Designing a minibinder against an insect aspartic protease-like protein

The target was a lysosomal aspartic protease-like protein from Endopterygota, the insects that undergo complete metamorphosis. The sequence used may cover just one domain.

Target: GLVSKNVFSFYLARDTSSSKGGELILGGSDSSYYKGSLTYVPVSEQGYWQFSLGGATLGGKTLCSNGCQAIADTGTSLIIAPLSAYNKFANIVNSDSDGYVDCSLISSLGDIEFVISGKSFAVPASQYIIQEDSETCYSAISYIGTDFWILGDIFLGLYYSEFDMGNNRIGFAPVA

Starting design, a 75-residue minibinder: QRIRYFLDDDDEPKDIEAVAEAIGVDVDDLELALEQMGGREEPLMRVGDRYFLLELISAGEPPQYRLRRARRRRR

Predicted starting complex, target first:
Amino acid sequence: GLVSKNVFSFYLARDTSSSKGGELILGGSDSSYYKGSLTYVPVSEQGYWQFSLGGATLGGKTLCSNGCQAIADTGTSLIIAPLSAYNKFANIVNSDSDGYVDCSLISSLGDIEFVISGKSFAVPASQYIIQEDSETCYSAISYIGTDFWILGDIFLGLYYSEFDMGNNRIGFAPVA
Amino acid sequence: QRIRYFLDDDDEPKDIEAVAEAIGVDVDDLELALEQMGGREEPLMRVGDRYFLLELISAGEPPQYRLRRARRRRR
């Protein structure tokens, strides 16, 4: 077969009650966990699962467009944006300095769309705005000093990921 | 999706090479996968149709793990 033993994949169902770790599949992928086929992007930098991002938008407004880089990181819970993208995002959503936003934005904001290998990978507002209670909402988009995006659990919970060490690439598909 | 698991009683500490041997994978592949999961608590590991829970029990040199087989329960 063509299934490489130098491959692992990760399935994180965002609705699991355990909230522990997701499912790490060694030696391949399970196509029952995703829809369609995997979209592959080459790893661009040694040391991380880092790749070129074609761009990112929020409701059609550009967050980054040239030279964007991202890593896929199962060890990060949120999405980390580089400074200029974070500032554009924060301005559009009118977040305060602690990341709080108006809860009405869950139903009114458009998707964040990441372009990976020419395809759009959307994150709806219901995923990137986290509601803690009826009156308290905060953004799952943060800044911690990186000059690249970190696509953590907010993204990986929506998109099944295959980490192909043998071909130095990452595969993504929507979770089933 | 709620999945119930029953764990075996294997409490034998294992280094990473013993874990890789027990689950039937290349140790280097296992190390790379665990590095990606390093900040994530106790993912459920799957090899083929077999499921395992891997717990770090000592961070020494070498690290020591508890590896228990998990069996899915059908309802």

The site included a target strand running from E23 to L26, a hydrophobic patch around F8, F10, F163 and M165, and charged residues such as K20, D30 and D153. The starting binder paired its second strand with that target strand and laid its second helix across the patch. Every structure and binding effect described here was computed, not measured. Mutations always refer to the binder, and each candidate was made from the running best and compared with it.

1. The first candidate combined M37N and R46V and was expected to be a much weaker binder. In the starting design, M37 on the second helix rested against the target's F10, L24 and T74, while R46 on the second strand formed salt bridges with the target's E23 and D30. The candidate had no reliable bound pose. Lost hydrophobic contact, lost charge or both could have been responsible.

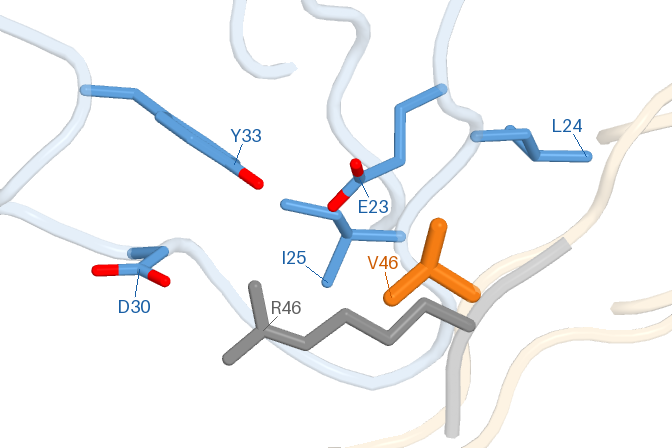
R46V overlaid on the earlier pose near target E23, I25 and D30, with the old side chain gray, the new one orange and target residues blue. These views use one predicted model apiece and draw its polar contacts as dashes; only those that persist from model to model count as bonds in the text.

2. R46E on its own was predicted to be very harmful. It put a negative charge where arginine had paired with the target's acidic E23 and D30, probably turning attraction into repulsion. No binding mode could be modelled with confidence.

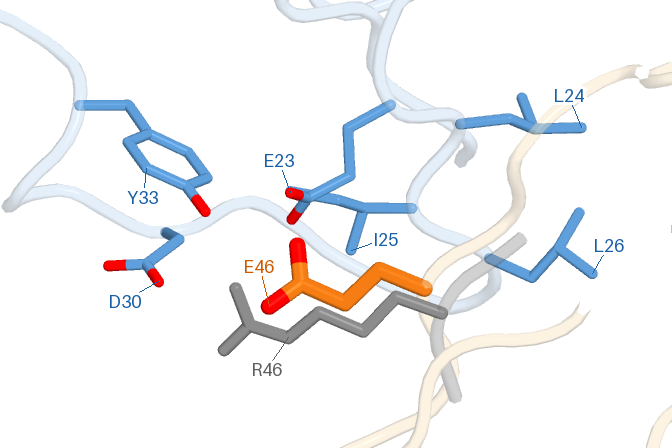
R46E overlaid on the earlier pose, beside target E23, I25 and D30.

3. With L44Y and R46F together, the prediction was for far weaker binding. The binder's L44 had hydrogen-bonded through its backbone to the target's G22 and L24, and phenylalanine could not reproduce the salt bridges of R46. The pose became uncertain, and the effect of the tyrosine could not be separated out.

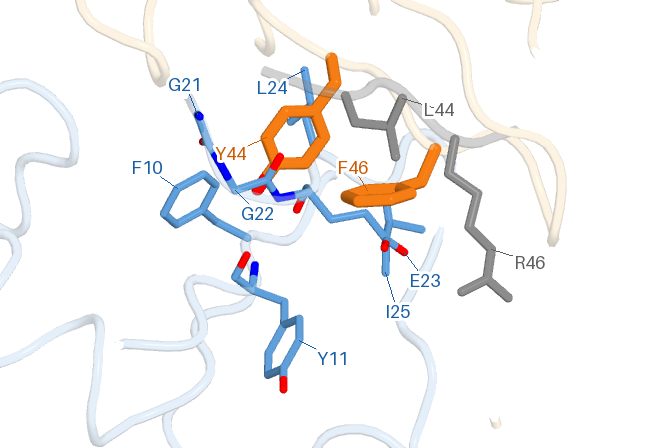
L44Y and R46F overlaid on the earlier pose, along target G21 to I25.

4. L44V and M45F, neighbors on the second strand, were predicted to be strongly harmful as a pair. The binder's V44 kept the backbone bond to target L24 but lost the one to G22, while F45 lay against target L24 as methionine had. The strand pairing may have frayed, though neither mutation was tested alone.

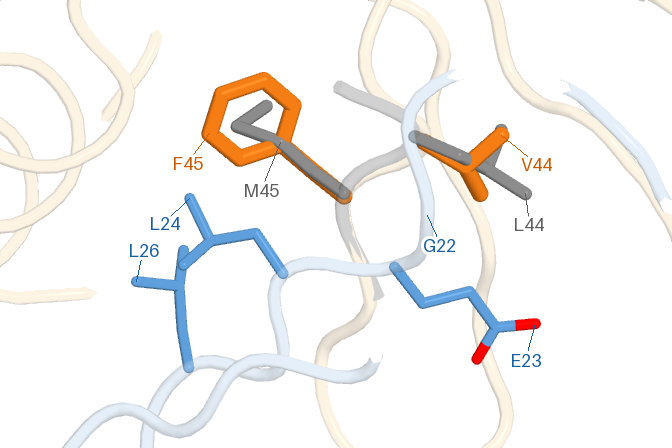
L44V and M45F with target G22, E23, L24 and L26.

5. E42L was expected to give a much weaker binder. The glutamate, at the start of the binder's second strand, had formed a salt bridge with the target's K20. Leucine offered that lysine no charge, which may be why the candidate could not be placed reliably.

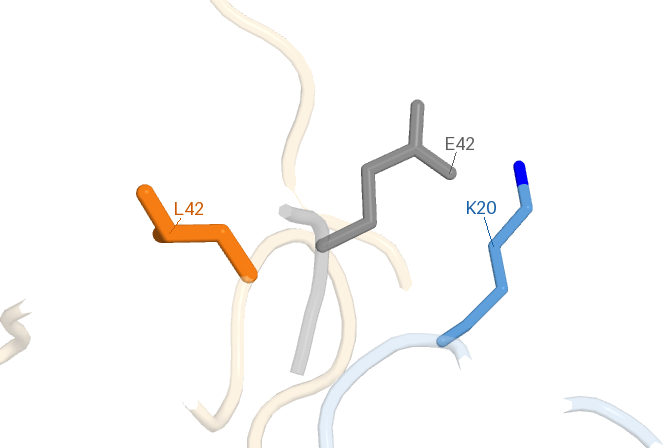
E42L overlaid on the earlier pose, next to target K20.

6. On the second helix, Q36I was predicted to be harmful. Isoleucine kept the contacts with the target's F8 and F163 and added packing against W49 and T74, but it could not make glutamine's hydrogen bond to the backbone of target A72. A polar tip seemed to be worth more here than extra hydrophobic contact.

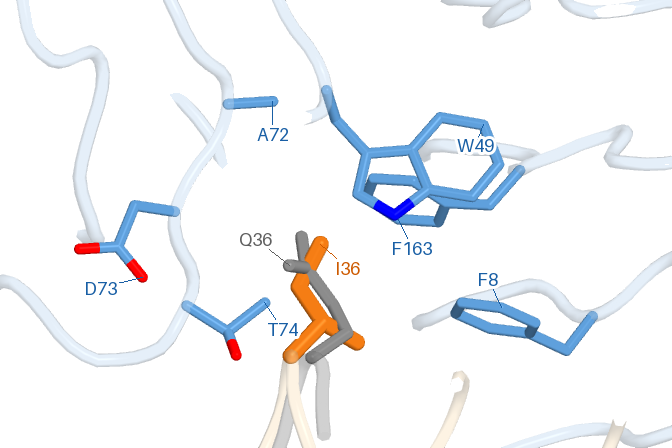
Q36I among target F8, W49, A72, T74 and F163.

7. The candidate carrying F6R and R46Q was expected to bind far more weakly. The binder's F6, on its first strand, had no stable contact with the target, so any effect there was probably indirect. Glutamine at 46 was polar but lacked the charge to pair with target E23 and D30. The bound pose was again uncertain.

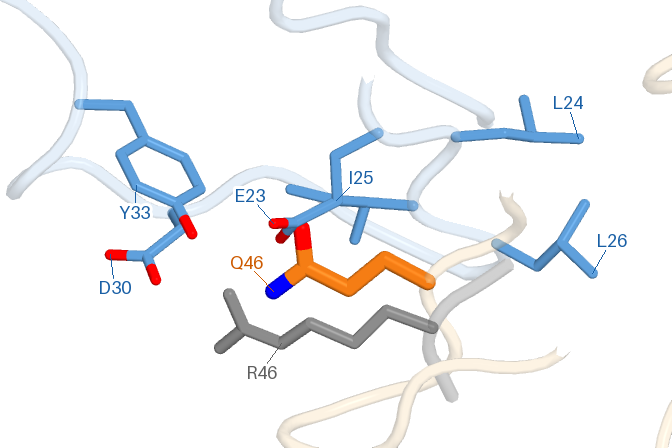
R46Q overlaid on the earlier pose, near target E23, I25 and D30.

8. I23L was predicted to be harmless, with no real gain. Both side chains, on the binder's first helix, only grazed the target's L26. Elsewhere, the binder's Q36 picked up contacts with target F10 and G75 while R40 lost touch with F10. The starting design remained the running best.

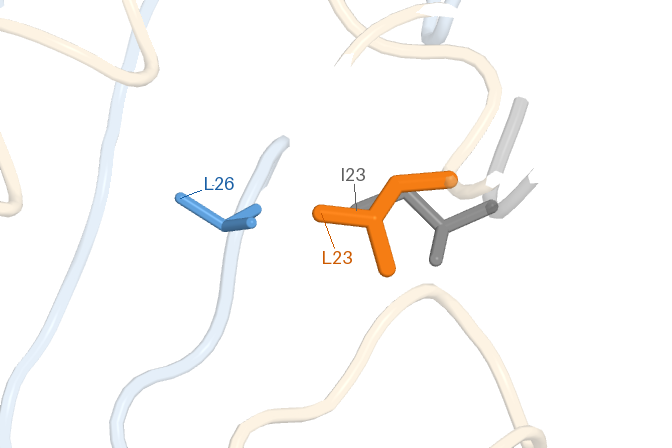
I23L near target L26.

9. For R46M, the prediction was a much weaker binder. Methionine is long and flexible like arginine, but has no charge to offer the target's E23 and D30, and no dependable pose emerged. With no second mutation involved, this suggested that length alone was insufficient.

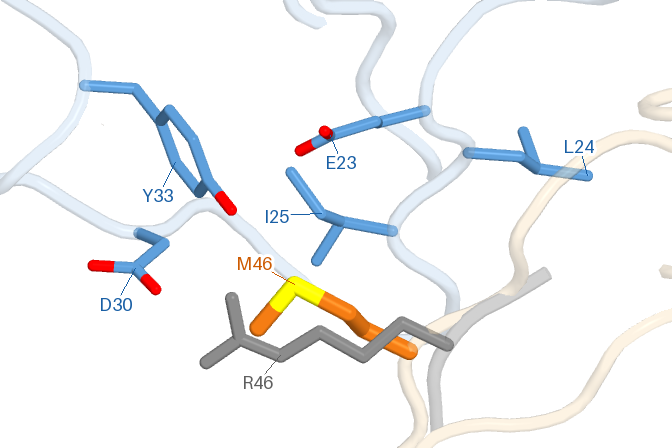
R46M with target E23, I25 and D30.

10. P43I was predicted to be helpful and became the running best. Proline, on the binder's second strand, had only brushed the target's G21 and G22, whereas isoleucine packed against L24. Branched side chains also suit strands better than proline does, so the gain may have come from both packing and backbone preference. Nearby on the helix, the binder's D29 traded its contact with target M165 for a hydrogen bond to the N6 backbone.

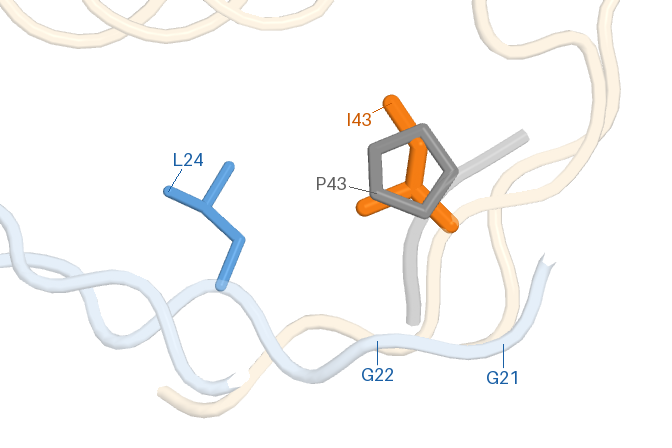
P43I beside target G21, G22 and L24.

11. Adding D29L gave a candidate expected to be a stronger binder, and it was carried forward. Leucine gave up the hydrogen bond to target N6 and settled against V7 and M165, while the binder's V25 gained contact with target V3. This part of the second helix faced largely nonpolar residues, which probably suited leucine better than a charged aspartate.

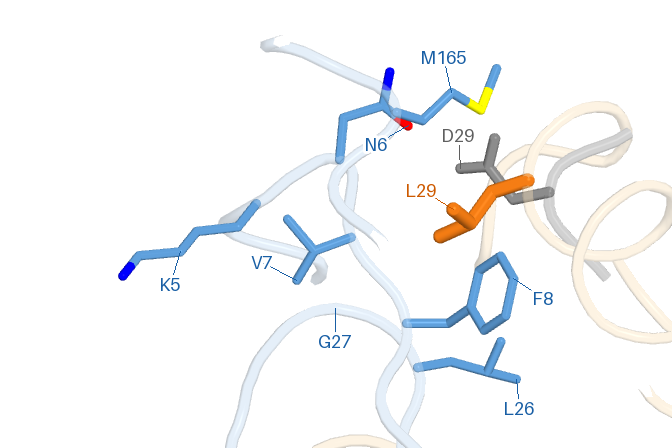
D29L with target N6, V7, F8, L26 and M165.

12. A33K was predicted to be severely harmful. The small alanine on the binder's second helix had sat against the target's F8 and L24. A long, charged lysine probably found neither room nor a partner there, and the model gave no trustworthy pose.

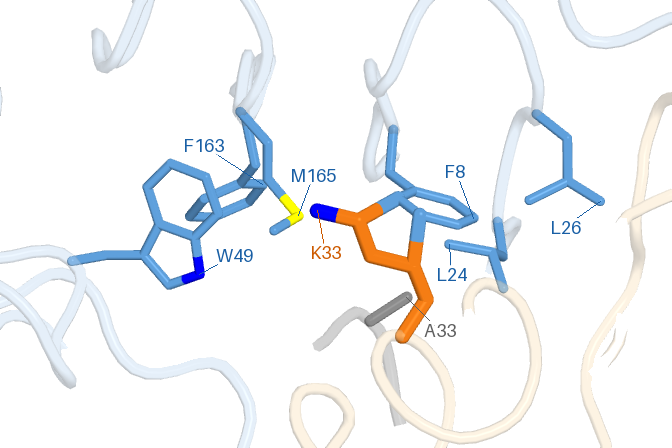
A33K facing target F8, L24 and L26.

13. Together, Y5L and L29F were predicted to be harmless but no improvement, so neither was kept. Position 5, on the binder's first strand, made no lasting target contact with either side chain. F29 retained the target's V7 and M165 and reached N6, F8 and L26, but the binder's V25 lost its contacts with target V3 and L26. Those changes may have cancelled out.

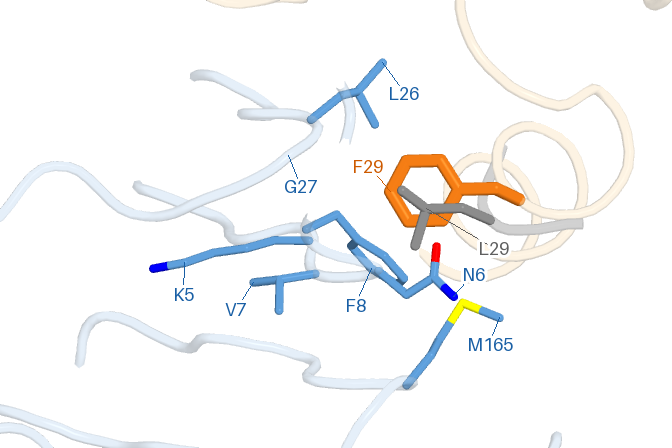
L29F among target N6, V7, F8, L26 and M165.

14. L30Y and L32F, both on the second helix, were jointly predicted to be helpful, making this candidate the running best. The binder's Y30 only skimmed target L26, as leucine had, while F32 kept target M165 and added F8. The binder's Q36 and I43 also gained contact with target F10, although M37 lost it and Q36 gave up its bond to target A72. Aromatic packing by F32 was a plausible contributor, but the two mutations were never separated.

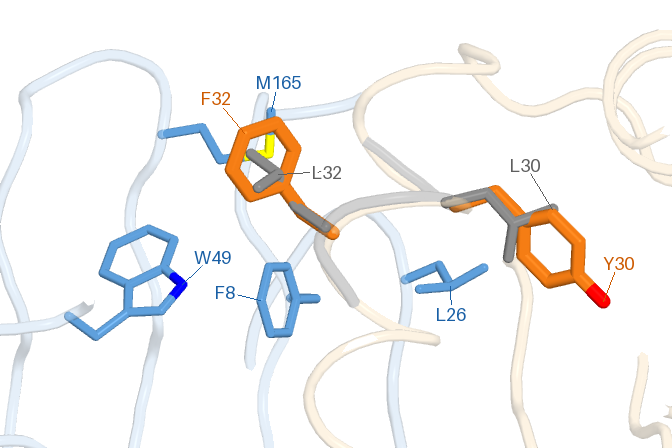
L30Y and L32F with target F8, L26, W49 and M165.

15. I23W was expected to make a weaker binder. Despite its size, tryptophan still hardly reached the target's L26, so its own contacts did not explain the result. It may have shifted the binder: Y30 took over from V25 against target L26, and Q36 exchanged a hydrogen bond to target T74 for one to A72.

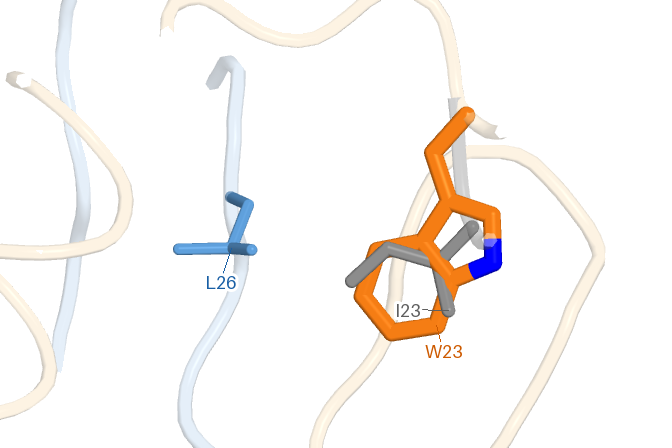
I23W near target L26.

16. The prediction for R46T was that it would be very harmful. Threonine preserved the backbone bonds to the target's L24 and L26 and the packing on I25, but the salt bridges to E23 and D30 disappeared, along with some contacts elsewhere. Strand pairing apparently could not make up for the missing charge.

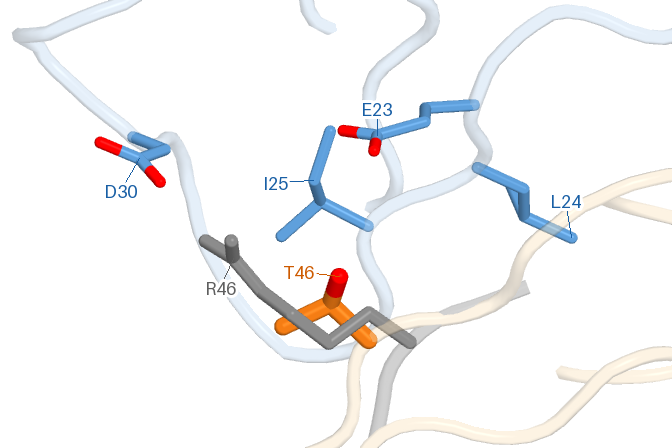
R46T with target E23, L24, I25 and D30.

17. A33V combined with M45F was expected to be a far weaker binder. The binder's A33 had contacted target F8 and L24, and its M45 had lain against L24 and L26. Adding bulk on both sides of target L24 may have crowded the interface, but with no reliable pose and two mutations, the cause stayed open.

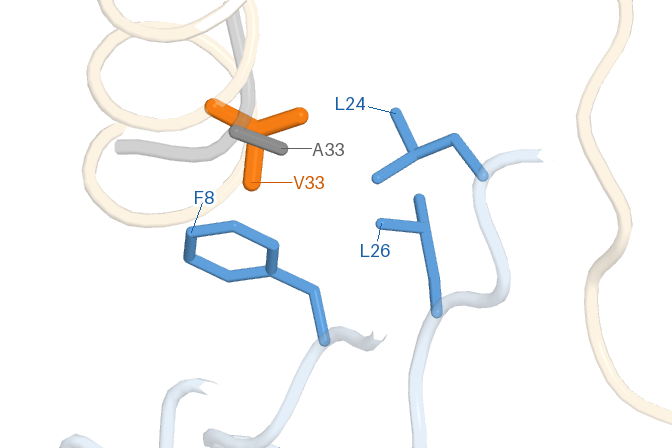
A33V near target F8, L24 and L26.

The best design overall was candidate 14, carrying P43I, D29L, L30Y and L32F. It was expected to be a much stronger binder than the starting design, and its interface was modelled with confidence.

Final design: QRIRYFLDDDDEPKDIEAVAEAIGVDVDLYEFALEQMGGREEILMRVGDRYFLLELISAGEPPQYRLRRARRRRR

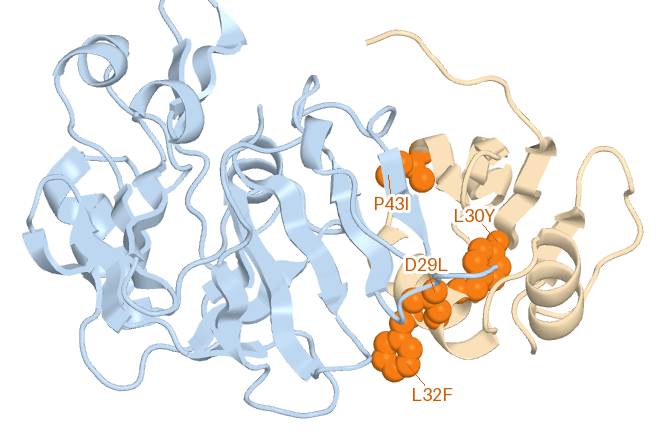
The final complex, with the target pale blue, the binder pale orange and side chains that differ from the start as orange spheres.

Against this target, the predictions favored a paired strand supported by complementary charges. The backbone of binder L44 and R46 bonded to target G22, L24 and L26, and arginine at 46 met the acidic E23 and D30. Every candidate that replaced it fared far worse. Glutamate was preferred to leucine at binder position 42, near target K20, although in the final model the salt bridge came from neighboring E41. The binder's R40 paired with target D153 but was never varied.

Over the hydrophobic patch, the predictions favored nonpolar side chains of fitting size: isoleucine at binder position 43 against target F10 and L24, leucine or perhaps phenylalanine at 29 against V7 and M165, and phenylalanine at 32 against F8, the last tested only alongside Y30. Position 33 did best as a small alanine, and 36 as a glutamine able to hydrogen-bond with the target around T74.

The changes to avoid, by these predictions, were removing the charge at binder positions 42 or 46, enlarging 33, making 36 purely hydrophobic and putting tryptophan at 23. Replacing M37, L44 or M45 also called for caution, though those were only ever changed in combination with another mutation.